# A minibinder against the endodeoxyribonuclease RusA

The target was the endodeoxyribonuclease RusA from Caldicellulosiruptor, and the binder was a 77-residue miniprotein. All structures and effects on binding described here were computational predictions, not measurements.

Target sequence: MAYFKIEIQTKPVPKARPRLGANGRMYTPKETREFEELIGWTTRSVVRKPIEKPVKVNIDVYSKTRADFDNIAKAILDGLSGVAFIDDRQVVDLRIRKLTPVNCEKIVISIREARSVLKCKTSD

Starting binder: RRVEYFDFSDDANRRRGVEQALAALRSARRPARFRIRVGNREYLGAASYNPRTDEAWMILARASSPRGREAVERFLQ

This is the structural model for those sequences.
Amino acid sequence: MAYFKIEIQTKPVPKARPRLGANGRMYTPKETREFEELIGWTTRSVVRKPIEKPVKVNIDVYSKTRADFDNIAKAILDGLSGVAFIDDRQVVDLRIRKLTPVNCEKIVISIREARSVLKCKTSD
Amino acid sequence: RRVEYFDFSDDANRRRGVEQALAALRSARRPARFRIRVGNREYLGAASYNPRTDEAWMILARASSPRGREAVERFLQ
């Protein structure tokens, strides 16, 4: 797979931590698992086998959520792991942004093989 | 003008259904439509694949969302 781009119109869910009796809003392990499964099934629909080469990953999260953004990023990457790529160590360039939604909450993921880029020679 | 339509409902067959949809997407030269259920939420989606460049694009939206369904339909055009 040279490149793929997926738009999922859904609310992001962070990696959950088990908590009992917590006040306020809590994301359960089931909610996180279902979100990761959504990412995985979406990806499996267009990616026959994981990319084995180094990859560049861009993730745009359109949401006003107050959940910790690093936990959202982790949930998305865990949903991709073993599906889009074998292991997180293949990710050599990662950009994740939180953006204000325009029409709906959504997550836009693009992944491509990282290419060797010929460096520009300095003038001599 | 025709889009391939793939619908699978979960349970024991979900993984098998995704593999079938993937195979059809890659053998077809047209966008595919499909359905995914995760937990109590159903999603409609559309995907396309360009075999010349080995590139794929996909949109997925809640089946219950009129705007989401419209976005999926526009993707197919």
């Amino acid at each position: 797979m040279a490149y793929f781009k997926i738009e999922i119109q859904t609310k992001p869910v962070p990696k959950a931590r088990p908590r009992l009796g917590a006040n306020g809003r809590m994301y359960t392990p089931k909610e996180t698992r279902e979100f990761e499964e959504l990412i995985g099934w979406t990806t499996r629909s267009v990616v026959r086998k994981p990319i084995e080469k180094p990859v560049k990953v861009n993730i745009d999260v359109y949401s006003k959520t107050r959940a910790d953004f690093d936990n959202i990023a982790k949930a998305i990457l865990d949903g991709l792991s073993g599906v889009a790529f074998i292991d997180d160590r293949q990710v050599v360039d990662l950009r994740i942004r939180k953006l204000t939604p325009v029409n709906c909450e959504k997550i836009v993921i693009s992944i491509r093989e990282a290419r060797s880029v010929l460096k520009c020679k300095t003038s001599d | 003008r025709r889009v391939e339509y793939f619908d699978f409902s979960d349970d024991a067959n979900r993984r098998r259904g995704v593999e079938q949809a993937l195979a059809a997407l890659r053998s077809a030269r047209r966008p595919a439509r499909f359905r995914i259920r995760v937990g109590n939420r159903e999603y409609l989606g559309a995907a396309s694949y360009n075999p010349r460049t080995d590139e794929a694009w996909m949109i997925l939206a809640r089946a219950s969302s009129p705007r989401g369904r419209e976005a999926v339909e526009r993707f197919l055009q």

In the starting design, the binder's fourth strand (Asp54 to Ala61) ran alongside the target's N-terminal strand, joined to it by backbone hydrogen bonds. The binder's first helix and second strand covered the target helix running through Leu38, Trp41, Thr42, Ser45 and Val46. Each variant was built on the best design so far.

## The first helix and the paired strand

Variant 1 combined Leu25Tyr and Glu55Gln. Binder Leu25 had rested on target Val46, and Glu55 on target Tyr3. The pair seemed to leave predicted affinity lower and was dropped. Tyr25 lay against target Ser45 and Gln55 stayed on Tyr3. Binder Arg26 gained backbone partners, but binder Asp54 lost contacts with target Met1 and Ala2, suggesting a loosened end to the strand pairing.

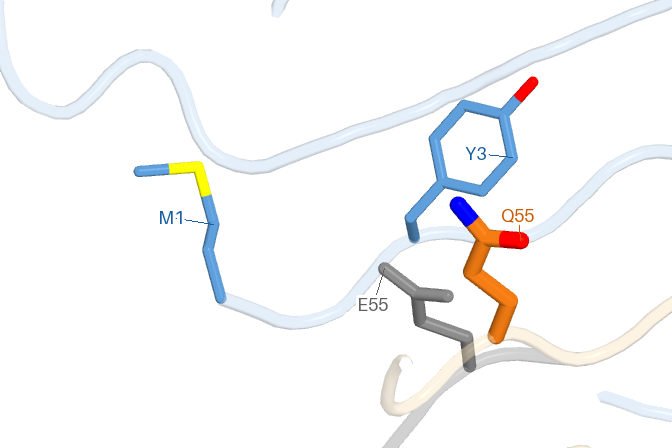
Glu55Gln near target Met1 and Tyr3, with the old side chain gray, the new one orange and target residues blue. Only one of the repeated predictions is pictured each time, with dashes for its possible hydrogen bonds; the discussion ignores those that don't recur across predictions.

Variant 2 carried Val18Ile, at a contact with target Trp41 and Arg44, and Ile59Ala, at a contact with target Glu7. With these substitutions, the modelled complex seemed far more loosely bound, and both were discarded. No reliable binding position emerged. Isoleucine may have crowded the target helix, or alanine, a poor strand former, may have weakened the pairing.

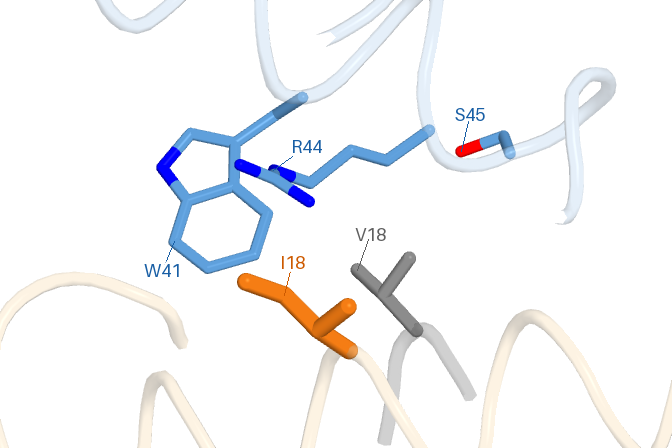
Val18Ile beside target Trp41, Arg44 and Ser45, with the variant superimposed on the earlier design's pose.

Variant 3 changed the same valine by Val18Ala and added Phe34Ile, where the ring had lain against target Ser45. Afterwards, the binder was predicted to hold the target more tightly, and this became the best design so far. Ala18 still reached target Trp41 and Arg44, while Ile34 only grazed Ser45. Smaller side chains may have let the target helix settle more comfortably, although neither substitution was tested alone.

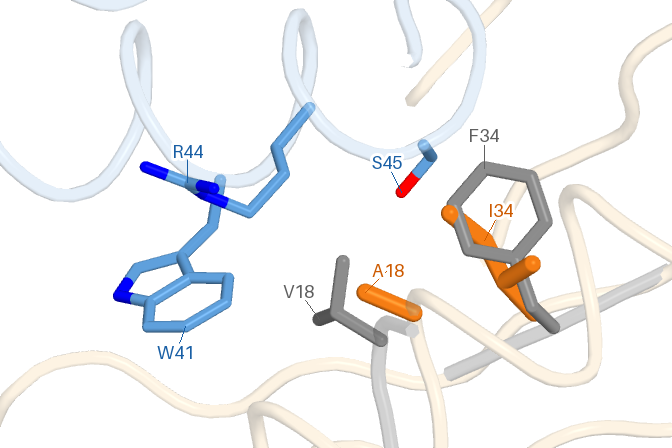
Val18Ala and Phe34Ile with target Trp41, Arg44 and Ser45.

Variant 4 introduced Met58Tyr and Gly68Thr. Binder Met58 had bonded through its backbone to target Lys5 and Glu7, with its side chain among Ile6, Thr42, Ser45 and Val46; Gly68 had brushed target Gln9. On this prediction, the pair would make binding much weaker, so it was set aside. The binder could not be placed with confidence. A rigid aromatic ring was plausibly too large for the space between the target's strand and helix.

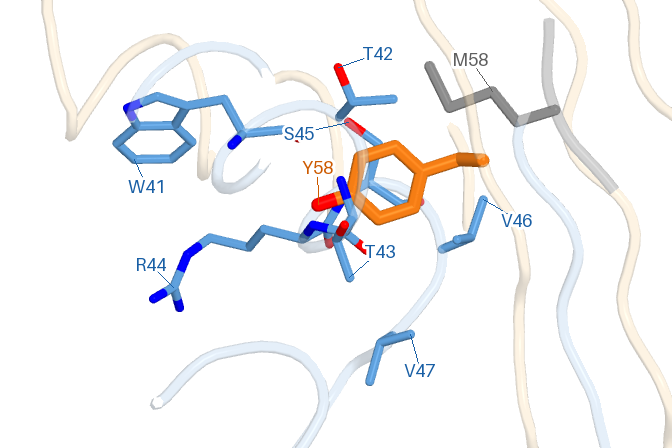
Met58Tyr beside target Trp41 through Val47, with the variant overlaid on the earlier design's pose.

Variant 5 paired Arg14Met with Asp54Met. Binder Arg14 had leaned on target Trp41, and Asp54 had hydrogen-bonded to the backbone of target Met1 and Ala2. Computed affinity appeared lower, and neither substitution was kept. Met14 retained the Trp41 contact, but Met54 made only a backbone bond to target Tyr3. Losing the carboxylate probably removed an anchor at the target's N-terminus.

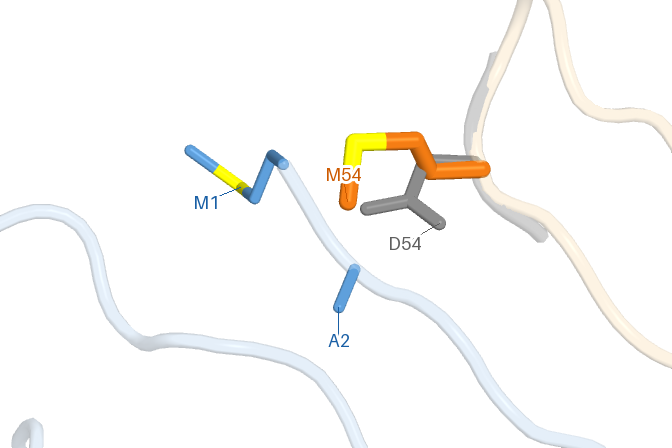
Asp54Met near target Met1 and Ala2.

Variant 6 contained Arg15Met and Leu60Asp. Binder Arg15 had sat near the similarly charged target Arg44. Leu60 had paired with the backbone of target Glu7 and Gln9 while touching Ile8, Leu38 and Thr42. The predicted complex seemed much looser, and the variant was rejected. It had no dependable pose. Burying a carboxylate among largely nonpolar side chains likely cost more than any relief of repulsion could repay.

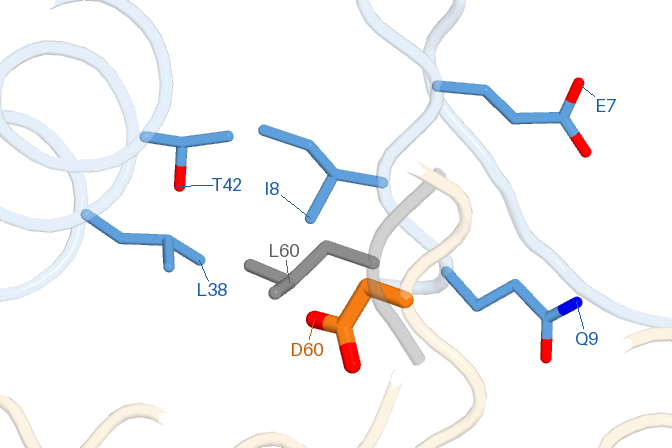
Leu60Asp with target Glu7, Ile8, Gln9, Leu38 and Thr42.

Variant 7 combined Arg26Gly, Asp54Tyr and Met58Arg. Binder Arg26 had hydrogen-bonded to the backbone of target Val46, close to Arg48; Asp54 had held the target's N-terminus, and Met58 had lain between its strand and helix. After these substitutions, the binder was expected to hold on far more loosely, and none was retained. Its placement was again uncertain. Removing polar anchors and forcing a long, charged side chain into a mostly nonpolar groove could each have contributed.

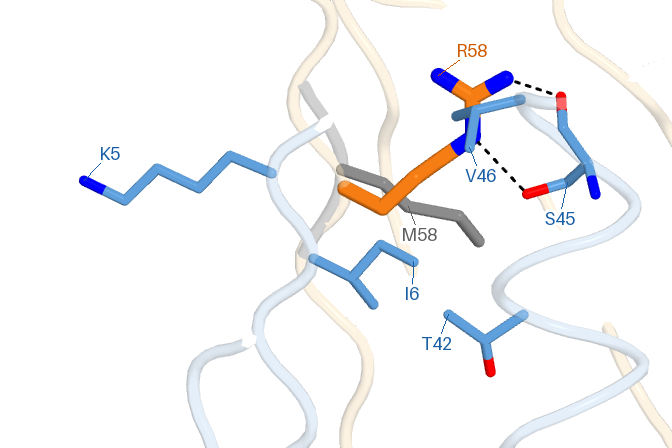
Met58Arg with target Lys5, Ile6, Thr42, Ser45 and Val46.

## Around the target helix

Variant 8 comprised Arg26Ala, Ile36Val and Glu55Ala. Binder Arg26 had bonded to the target Val46 backbone, Ile36 had skimmed target Trp41, and Glu55 had lain on target Tyr3. The prediction was for much weaker binding, so the set was dropped. Val36 touched target Thr42 and Ala55 stayed on Tyr3, but Ala26 made no consistent contact. The missing hydrogen bond at the end of the target helix was a likely contributor.

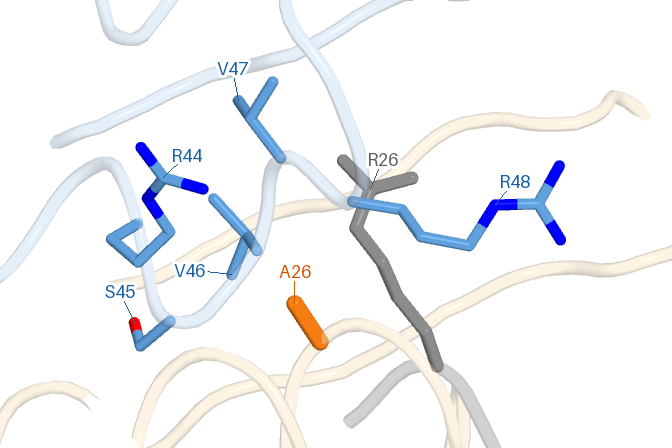
Arg26Ala near target Arg44 through Arg48, with the old binder superimposed on the new pose.

Variant 9 carried Leu22Val and Ile36Phe. Binder Leu22 had covered target Val46, Val47 and Arg48, and Ile36 had made only its glancing contact with Trp41. The pair seemed to leave predicted affinity about where it was and was not adopted. Val22 met target Ser45, Val46 and Arg48, while Phe36 spread across Leu38, Trp41 and Thr42. The ring's broader contact brought no net gain, unless the valine offset it.

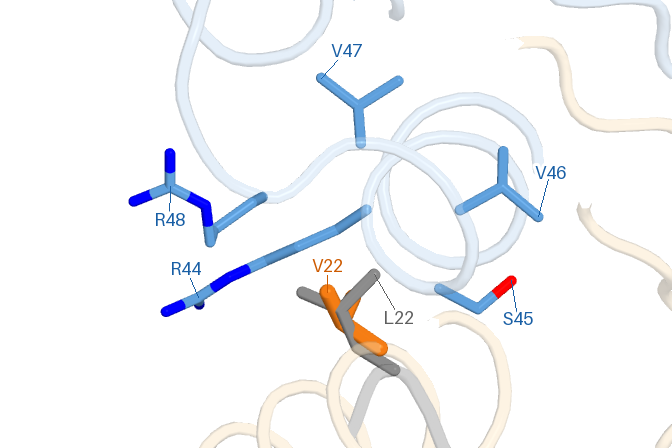
Leu22Val with target Arg44 through Arg48.

Variant 10 introduced Leu60Gln and Ala61Val. Binder Leu60 had nestled against target Ile8, Leu38 and Thr42, and Ala61 against Gln9. With this pair, the computed complex seemed more loosely bound, and the best design so far was unchanged. Val61 still touched Gln9, and Gln60 kept the backbone bonds but lost target Leu38. Together with the aspartate result, this suggested that position 60 favored a hydrophobic side chain.

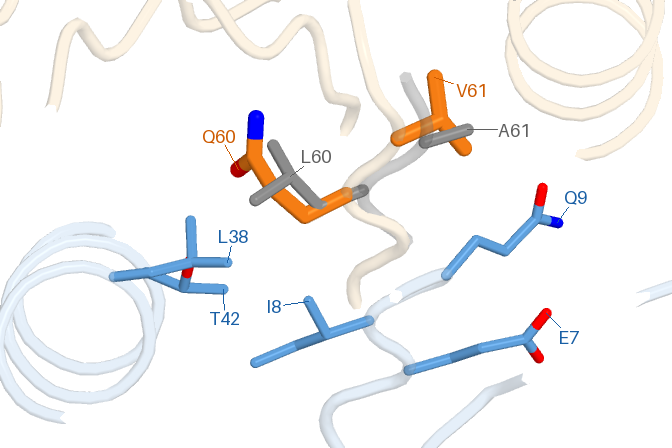
Leu60Gln and Ala61Val with target Glu7, Ile8, Gln9, Leu38 and Thr42.

Variant 11 combined Leu22Tyr, Leu25Phe and Ala56Gln. Binder Leu22 had covered target Val46 through Arg48, Leu25 had grazed Ser45 and Val46, and Ala56 had touched Val46 while pairing with the backbone of Tyr3 and Lys5. The binder's modelled hold became far looser, and the substitutions were discarded. All three new residues kept the same partners, but binder Asp54 lost contacts with target Met1 and Ala2. Added bulk around Val46 may have pried that end of the interface apart.

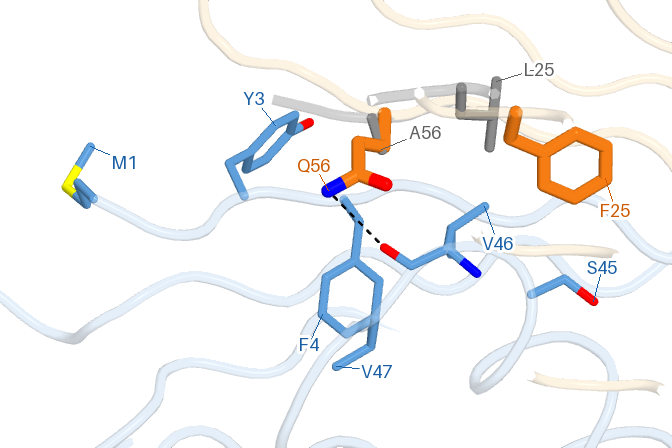
Ala56Gln and Leu25Phe with target Met1, Tyr3, Phe4, Ser45, Val46 and Val47.

Variant 12 paired Val38His, at a contact with target Glu34 and Leu38, with Ala56Ser, at the contact with target Val46. On this prediction, binding would be much weaker, and the pair was not kept. His38 gained a hydrogen bond to target Glu37, but Ser56 touched Phe4 instead of Val46. Binder Asp54 again lost N-terminal contacts, and Met58 lost target Ile6. A polar group at position 56 may have unsettled the packing along the paired strands.

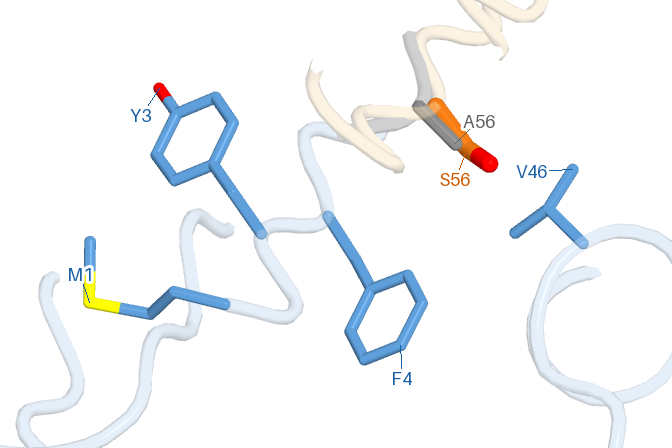
Ala56Ser with target Met1, Tyr3, Phe4 and Val46.

## Arg48, the groove and the periphery

Variant 13 contained Arg26Asp and Ile59Pro. Binder Arg26 had bonded to the target Val46 backbone beside the positive Arg48, and Ile59 had rested on target Glu7. Predicted affinity appeared far lower, and both substitutions were dropped. Asp26 formed a salt bridge with Arg48 but gave up the backbone bond, while Pro59 scarcely reached Glu7. Proline probably also distorted the pairing strand, so the charge reversal could not be judged by itself.

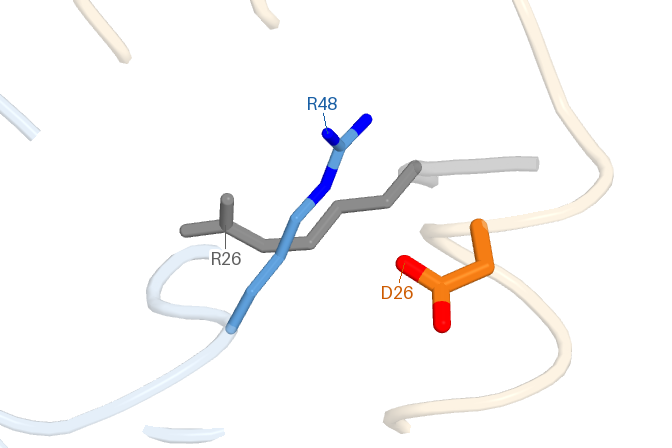
Arg26Asp and target Arg48, with the old binder overlaid on the new pose.

Variant 14 carried Leu22Asn and Met58Val. Binder Leu22 had lain over target Val46 through Arg48, and Met58 among Ile6, Thr42, Ser45 and Val46. With these substitutions, the predicted complex seemed more tightly bound, making this the best design so far. Asn22 hydrogen-bonded to the backbone of target Arg44, Ser45 and Arg48. Val58 preserved the strand pairing and all its neighbors except Ser45. The amide may have capped exposed carbonyls at the helix end, and valine, a good strand former, may have suited the narrow groove.

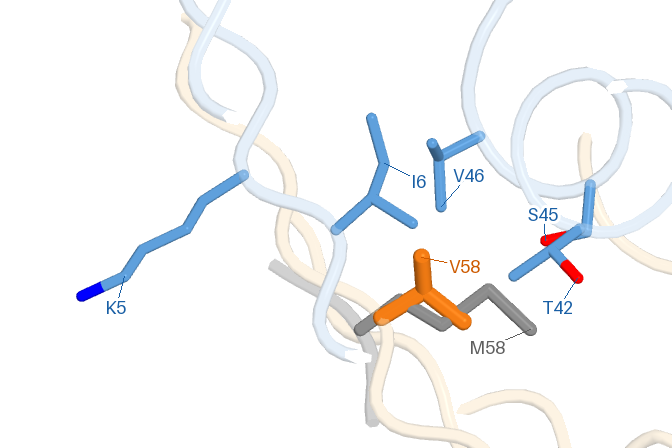
Met58Val with target Lys5, Ile6, Thr42, Ser45 and Val46.

Variant 15 comprised Tyr5Glu, Ile36Gln and Asn40Gly. Binder Ile36 now lay against target Trp41 and Thr42, whereas Tyr5 and Asn40 had no lasting target contact. Afterwards, the binder was computed to hold on more tightly, and all three substitutions were carried forward. Gln36 hydrogen-bonded to target Thr42, and binder Arg14 reached target Glu37. Giving the threonine a polar partner was a plausible benefit. Glu5 and Gly40 still made no steady contact but could have acted through the binder's fold.

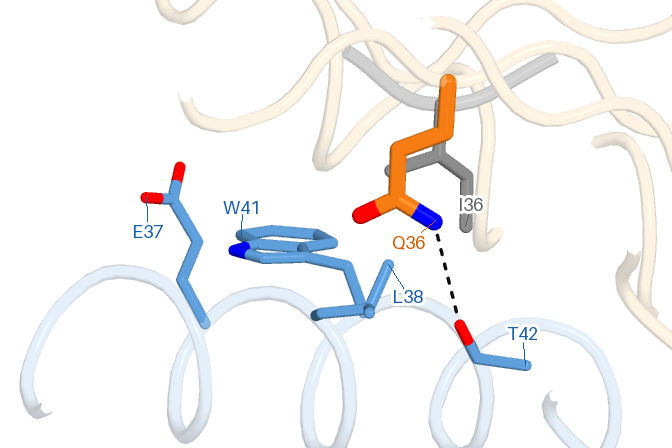
Ile36Gln with target Glu37, Leu38, Trp41 and Thr42.

Variant 16 combined Tyr43Ser, Glu55Arg and Arg67Leu. Binder Tyr43 had covered target Leu38, Glu55 had lain on Tyr3, and Arg67 had brushed Asn103. The prediction was for weaker binding, and the set was rejected. Leu67 remained marginal, Ser43 hardly reached Leu38, and Arg55 stayed on Tyr3 but approached the positive target Arg112. Lost packing and charge repulsion probably outweighed new contacts from binder Arg41 to target Thr10 and Leu38.

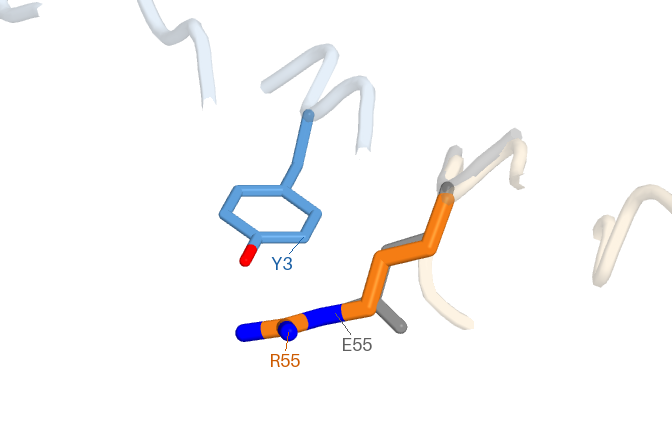
Glu55Arg beside target Tyr3.

## The resulting interface

Variant 15 was the best design overall, carrying Tyr5Glu, Val18Ala, Leu22Asn, Phe34Ile, Ile36Gln, Asn40Gly and Met58Val. Its interface was modelled with confidence, and it was predicted to bind far better than the starting design.

Final binder: RRVEEFDFSDDANRRRGAEQANAALRSARRPARIRQRVGGREYLGAASYNPRTDEAWVILARASSPRGREAVERFLQ

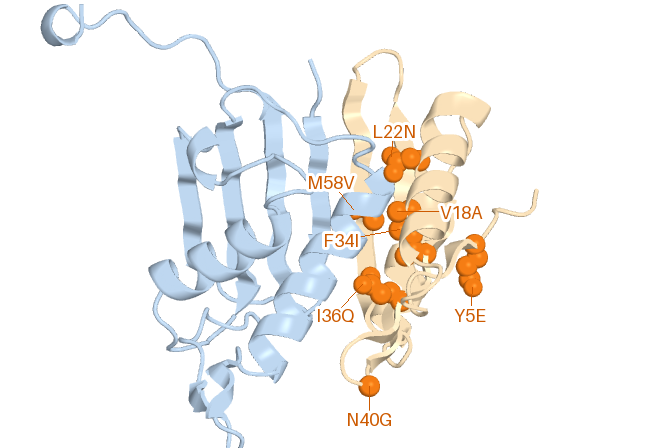
The whole final complex, with the target pale blue, the binder pale orange and side chains that differ from the start as orange spheres.

Because substitutions were always made together, individual preferences remained inferences. The predictions favored an unbroken binder strand from position 54 to 61, paired with target Tyr3 through Gln9. Its inward side chains were best nonpolar and modest in size: Ala56 against target Val46, Val58 between Ile6 and Thr42, and Leu60 against Ile8 and Leu38. Asp54, Glu55 and Ile59 were best left in place.

Along the target helix, the predictions favored a small residue at binder position 18 facing Trp41, a polar Gln36 for Thr42, and cover for Leu38 from binder Val38 and Tyr43. At the helix end, they favored hydrogen-bond donors to the target backbone, namely Asn22 and Arg26, even with target Arg48 nearby. They disfavored variants with aromatic bulk near target Val46, polar or charged side chains at binder positions 56, 58 and 60, or proline in the pairing strand.